# Editing a minibinder against a Clostridiaceae RNA 2',3'-cyclic phosphodiesterase

Target, RNA 2',3'-cyclic phosphodiesterase from Clostridiaceae: METEKRVFIAMELNSVHRENLKESQRRLAKDLEKGHIVPEENFHMTLAFLGEQNADAMHRILDAMVEVAVKTPIFLTYMGNLGEFSFPKGDTYFMGIRSTKELLLLEESLKDALGRRGFSIEERPFHPHITLVKKGKLLPQSEGLVSMNEKSHMPKLPILVDKLILFESIEDGEGTRYEPLHVEPLVAKRQEV

Starting minibinder, 63 residues: SEEEDRLISALERFVKEMLSKDVSDSTLEDMIDELKEILEEEQYSPYAARILKMIAAIEKRLQ

Backbone model:
Amino acid sequence: METEKRVFIAMELNSVHRENLKESQRRLAKDLEKGHIVPEENFHMTLAFLGEQNADAMHRILDAMVEVAVKTPIFLTYMGNLGEFSFPKGDTYFMGIRSTKELLLLEESLKDALGRRGFSIEERPFHPHITLVKKGKLLPQSEGLVSMNEKSHMPKLPILVDKLILFESIEDGEGTRYEPLHVEPLVAKRQEV
Amino acid sequence: SEEEDRLISALERFVKEMLSKDVSDSTLEDMIDELKEILEEEQYSPYAARILKMIAAIEKRLQ
């Protein structure tokens, strides 16, 4: 038990993106009846959730991250639109991320590398997103996310994907905290012509 | 507006960070295309000089 950590692999966001997401979250919050506001420092995009893992499994996870990173060039993706996942205990509200070819390939490569090393692979389709609100419900008078997205005339902010981060998820009496355990830079050389 | 100002400032910081990394020419070209799309929007006409400066910086890298 003491040797197990709850872990996931994600992209981290820089301060520019965190500021942008916080503003989107603030606007969303004005329309909330209820919900848990995700702290700015917890904003991230999950690539692979691994759950509870012991020390031996951690070595295999790091090996998978290295394998993927050495074959993945740095690439761009972009902020998308506000979206929701519906759940019985309340909705998750998120900022969608554009599913570029490179992002889809990264997630697929990571799932493959982890699967070959004995990890259970999420079979649901990859929906890249950054969670802003958990267990939420919009006010009855809210125009909804479609209207919020239509009223936003802002161009989509680009995101530089340059590393993979292994995070530990820690629950304590004050909430969820994410501790970076390892950072793996994307270091692939471009394919020669 | 304040939102437009924030976006342009965020893009300027992003471009500086991107140019500090070993990114591909196609990545640079994608960013130029996005910046040119912003130039076409009337609400960003006050920011045209700043947007063109970002494009020029990226184009210099492509030479």

The site on the target combined a largely polar helical face, including Val16, Glu19, Asn20, Glu23 and Arg27, with a more hydrophobic surface of strands and loops, including Leu76, Tyr78, Met154, Pro155 and Leu157 through Leu160. The binder met it with its first two helices and the loops following them.

Every effect on binding given here came from calculation on modelled structures, with nothing measured experimentally. Each candidate was made from, and compared with, the best design at that point, called the parent. Edits always refer to binder positions.

## 1. E3P

With E3P, predicted binding was essentially unchanged, and the starting design remained the parent. Binder Glu3, early in helix 1, had formed a salt bridge with target Arg27 while lying near the like-charged Glu23. Proline kept only the contact with target Met154. Losing an attraction and a repulsion together may have evened out.

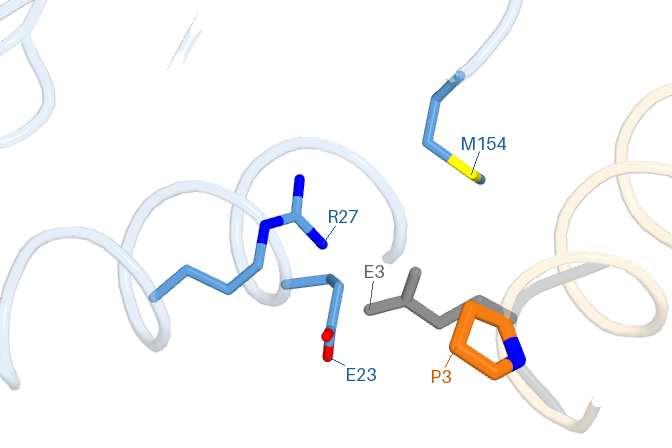
E3P, with the old side chain in gray, the new one in orange, and target Glu23, Arg27 and Met154 in blue. In every panel, a dashed line is a polar contact in that particular model; the text goes by what most predictions agree on, which may be fewer bonds.

## 2. D30E

D30E made predicted binding stronger, and this candidate became the parent. In binder helix 2, Asp30 had only grazed target Tyr78. Glutamate hydrogen-bonded to that tyrosine and lay against both it and target Leu76. Since the charge was the same, the gain probably came from reach, with the extra methylene bringing the carboxylate within bonding distance.

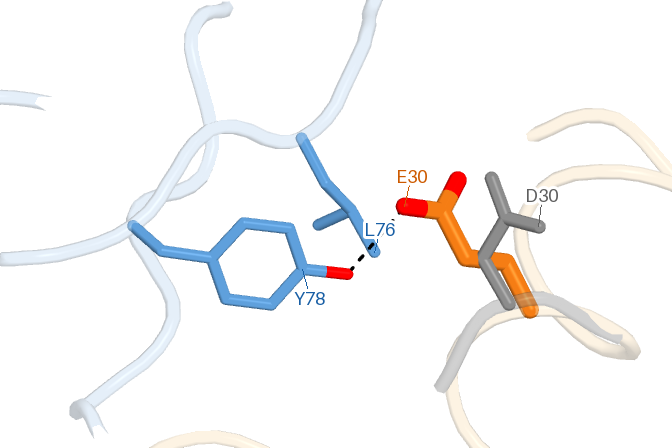
D30E beside target Leu76 and Tyr78.

## 3. A10Q

The predicted effect of A10Q was positive, and it joined D30E in the parent. Ala10, in binder helix 1, had made only marginal contact with target Val16 and Leu157. Glutamine rested against target Val16 and Asn20 and hydrogen-bonded to Asn20 and Glu23. It seemed to fill unused space with an amide, which can both donate and accept hydrogen bonds and so suits this polar face.

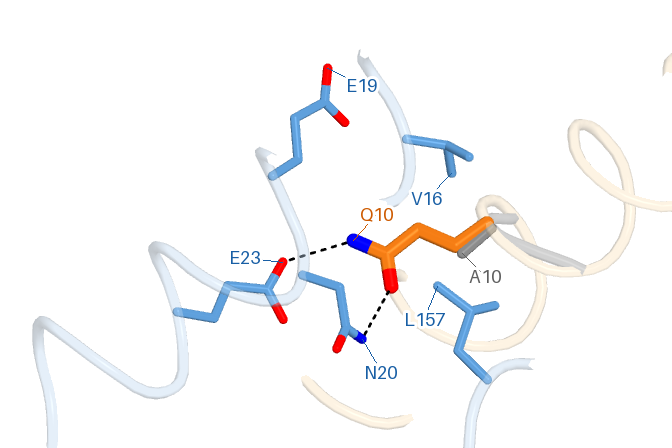
A10Q among target Val16, Glu19, Asn20, Glu23 and Leu157.

## 4. M18R

The modelled interaction got much weaker with M18R, and the edit was dropped. Met18, in binder helix 1, had lightly touched target Leu76 and Leu160. The variant could not be placed reliably on the target, so its contacts were unknown. One plausible explanation was the cost of putting a long, charged side chain beside a hydrophobic surface.

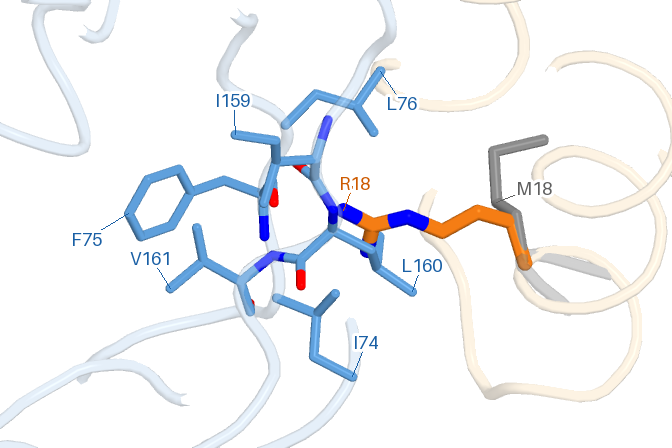
M18R overlaid on the parent's pose, near target Ile74, Phe75, Leu76, Ile159, Leu160 and Val161.

## 5. D22E

D22E left predicted binding about the same and was not kept. Asp22, in the binder loop after helix 1, had contacted target Ala188 and formed a salt bridge with Lys189. Glutamate lost the bridge and only brushed those residues and target Ile74, suggesting that this ion pair contributed little.

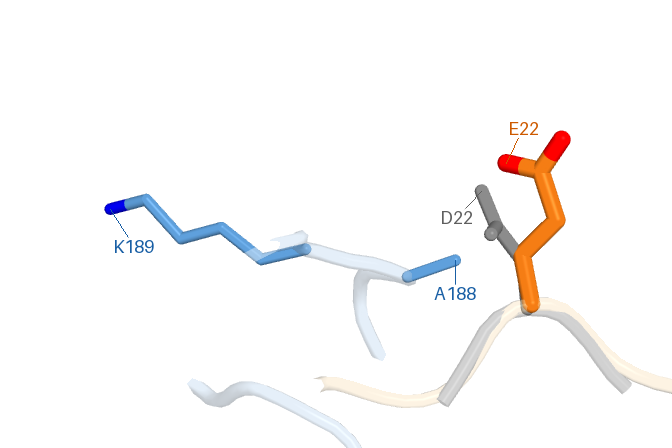
D22E next to target Ala188 and Lys189.

## 6. R6M

The predicted effect of R6M was neutral, so the parent stood. Arg6, in binder helix 1, had formed a salt bridge with target Glu23 but also sat near the positive Arg27. Methionine still touched Glu23 without either charge interaction, and binder Gln10 gained a hydrogen bond to target Glu19. These changes may have offset one another.

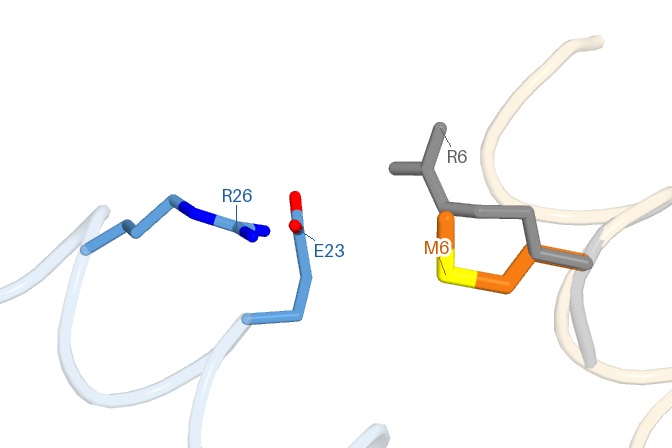
R6M with target Glu23 and Arg26.

## 7. I38Y

I38Y made no clear difference to the modelled interaction and was set aside. Ile38, in binder helix 2, had rested on target Pro155. Tyrosine preserved that contact and added a hydrogen bond to the proline's backbone. However, binder Leu7 shifted from Pro155 to target Leu157, and binder Tyr44 also lost Pro155. The larger ring apparently made its gain at its neighbours' expense.

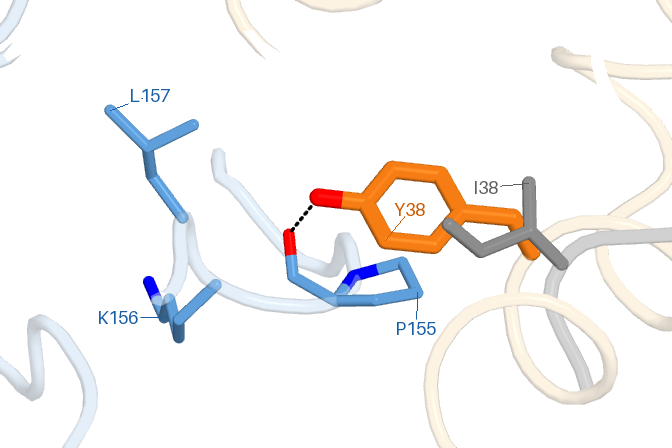
I38Y beside target Pro155, Lys156 and Leu157.

## 8. S26H

Predicted binding held steady with S26H, which was not carried forward. Ser26, in binder helix 2, had no persistent contact with the target, and histidine only just reached target Glu102. The position was probably too peripheral for the added size to matter.

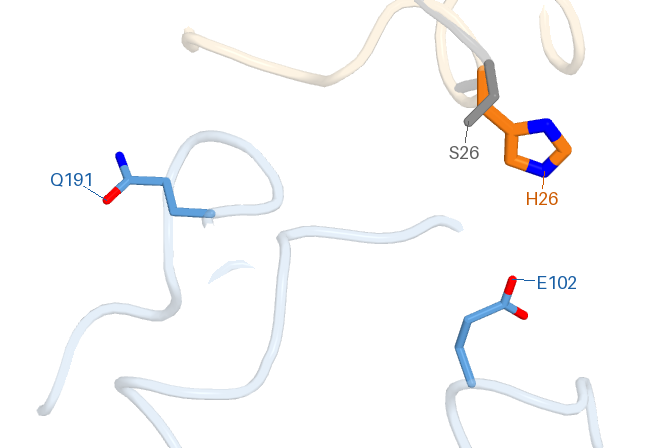
S26H with target Glu102 and Gln191.

## 9. S24D

S24D had a neutral predicted effect, leaving the parent as it was. Binder loop residue Ser24 had lacked a stable partner, whereas aspartate formed a salt bridge with target Arg190. Ion pairs exposed to water often yield little net energy, which may explain why this one brought no benefit.

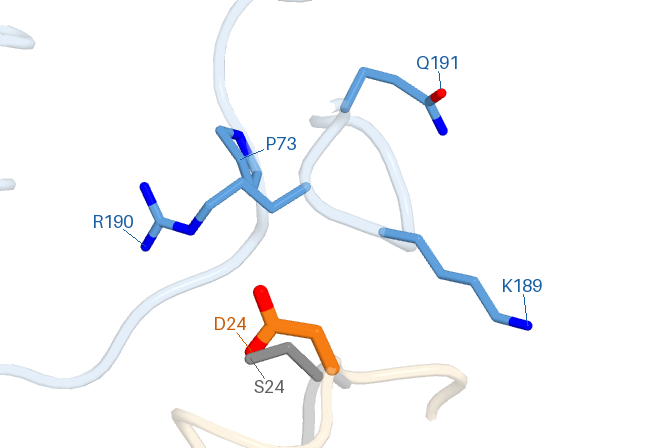
S24D near target Pro73, Lys189, Arg190 and Gln191.

## 10. K21E

Predicted binding was weaker with K21E, and lysine was retained. Binder Lys21, just past helix 1, had lain against target Leu160 and formed a salt bridge with Asp162, although target Lys163 was also close. Glutamate kept the Leu160 contact but put a negative charge beside Asp162. Turning that attraction into repulsion was the likely cost.

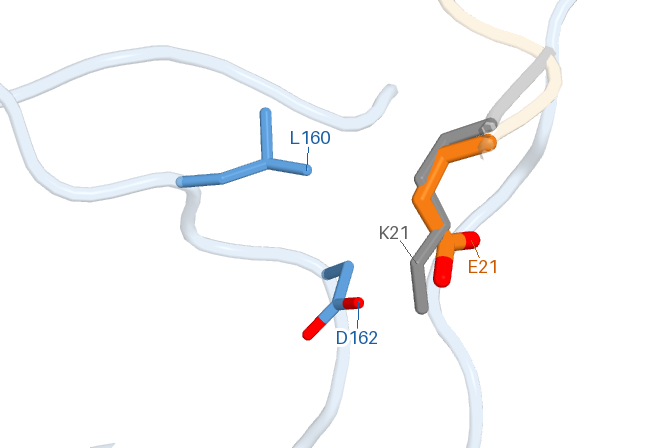
K21E beside target Leu160 and Asp162.

## 11. E17I

After E17I the modelled interaction was much the same, and the edit was not adopted. Glu17, in binder helix 1, had hydrogen-bonded to target Asn14. Isoleucine merely skimmed target Asn14 and Val16, while binder Glu4 picked up a contact with target Met154. The hydrogen bond appeared to be either minor or easily compensated.

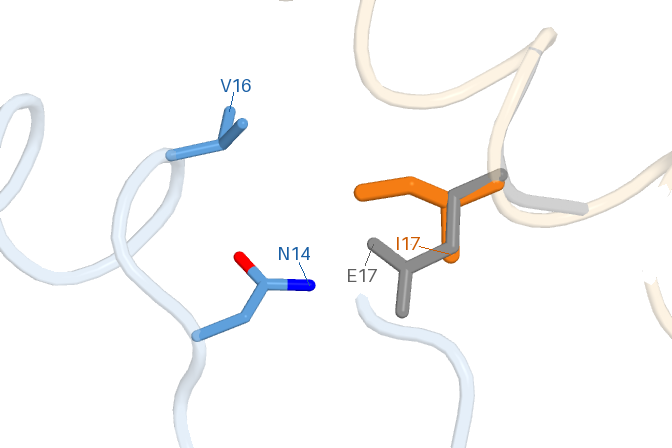
E17I with target Asn14 and Val16.

## 12. R13E

R13E had a negative predicted effect and was discarded. From binder helix 1, Arg13 had hydrogen-bonded to target Ser15, leaned on Val16 and formed a salt bridge with Glu19. Glutamate retained only the Val16 contact, and binder Asp22 lost touch with target Ala188. A long, positive hydrogen-bond donor seemed better matched to this part of the target helix.

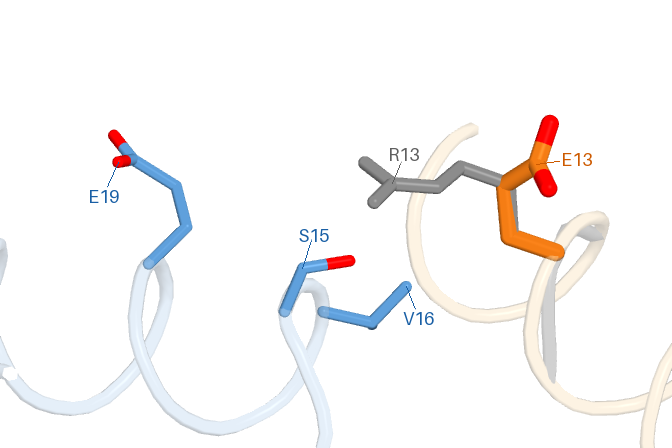
R13E facing target Ser15, Val16 and Glu19.

## 13. E3Q

E3Q did not appreciably alter predicted binding, so glutamate stayed. In this parent, binder Glu3 formed a salt bridge with target Arg27, and glutamine exchanged it for contact with target Met154. As with proline, the bridge looked dispensable.

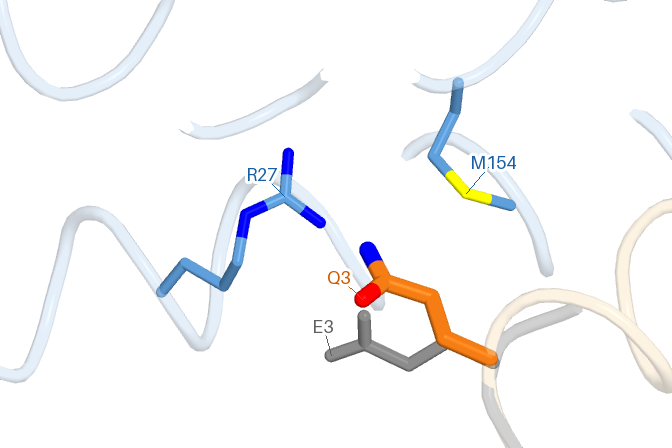
E3Q near target Arg27 and Met154.

## 14. F14M

F14M weakened the modelled interaction and was rejected. Phe14, in binder helix 1, had nestled among target His17, Leu76, Pro158, Ile159 and Leu160, spanning the helical and strand parts of the site. Methionine held only Pro158 and Ile159, while target Leu160 gained contact with binder Met18 and lost it with binder Lys21. A flexible hydrophobic chain apparently could not cover the same surface as the broad ring.

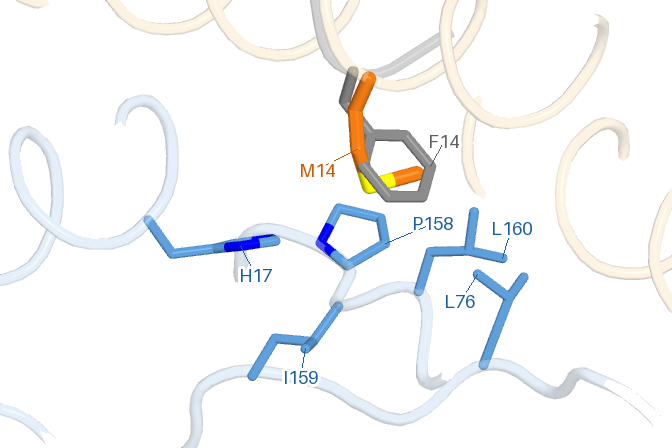
F14M among target His17, Leu76, Pro158, Ile159 and Leu160.

## 15. Y44F

The modelled interaction got stronger with Y44F, giving a new parent that carried A10Q/D30E/Y44F. Tyr44, in the binder loop after helix 2, had contacted target Pro155. Phenylalanine reached target Met154 as well, and binder Glu4 also gained contact with that methionine. Removing the hydroxyl probably let the ring settle more closely on this nonpolar patch.

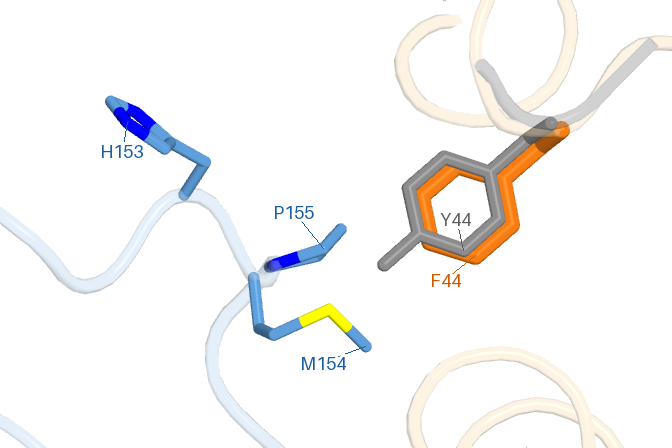
Y44F beside target His153, Met154 and Pro155.

## 16. E3W

With E3W, predicted binding was weaker, and the parent was retained. Binder Glu3 had touched target Met154 and formed a salt bridge with Arg27. Tryptophan lay against both without the bridge, and binder Val23 lost contact with target Ile74. Proline and glutamine had given up the same bridge without penalty in earlier parents, so bulk was the likelier cause, perhaps through a small shift of the binder.

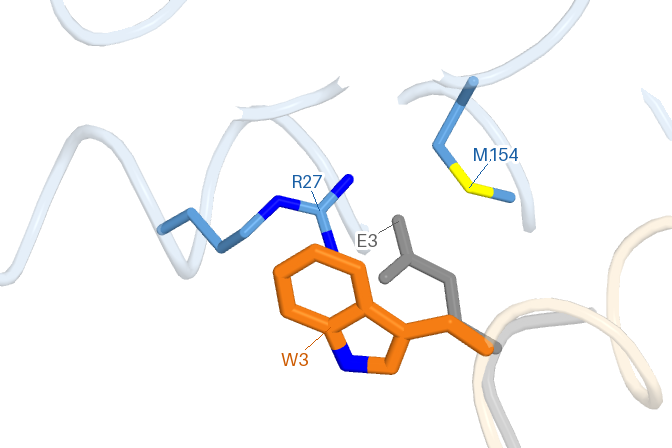
E3W with target Arg27 and Met154.

## 17. F14S

The predicted effect of F14S was negative, and phenylalanine stayed. In place of the ring's close fit with target His17, Leu76 and Pro158 through Leu160, serine made only glancing contact with Val16, Leu157 and Pro158. Binder Leu11 also lost target Leu157, although binder Glu34 gained a salt bridge with target Arg98. Together with F14M, this suggested that the position needed a large ring to fill the space.

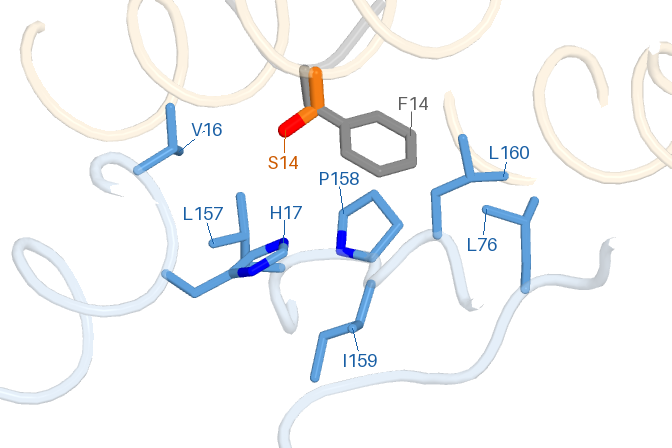
F14S among target Val16, His17, Leu76 and Leu157 through Leu160.

## The final design

The best design was candidate 15, carrying A10Q/D30E/Y44F. Its predicted binding was much stronger than that of the starting design, and its interface was modelled with confidence.

Final sequence: SEEEDRLISQLERFVKEMLSKDVSDSTLEEMIDELKEILEEEQFSPYAARILKMIAAIEKRLQ

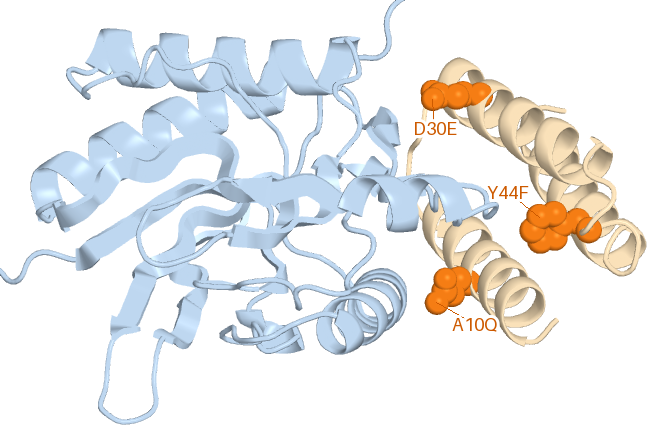
The final complex, with the target in pale blue, the binder in pale orange and the A10Q/D30E/Y44F side chains as orange spheres.

## What this target wants from a binder

The predictions favored a hydrophobic centre built around an aromatic ring at binder position 14, set against target Leu76 and Pro158 through Leu160. Binder Leu11, Met18 and Met31 lined the same region, although Leu11 and Met31 were never varied. At target Met154 and Pro155, binder position 44 did better with phenylalanine than with tyrosine.

Around that centre, the models preferred polar side chains long enough to reach a partner: glutamine at binder position 10 for target Asn20, and glutamate at 30 for target Tyr78. They also favored keeping positive residues at binder positions 13 and 21, opposite target Glu19 and Asp162.

The predictions argued against reversing those charges, replacing the ring at 14 with a smaller or more flexible side chain, placing tryptophan at 3 and, most strongly, placing arginine at 18. The edits tried at binder positions 6, 17, 22, 24, 26 and 38 made little difference, and a new hydrogen bond or salt bridge did not by itself ensure stronger predicted binding.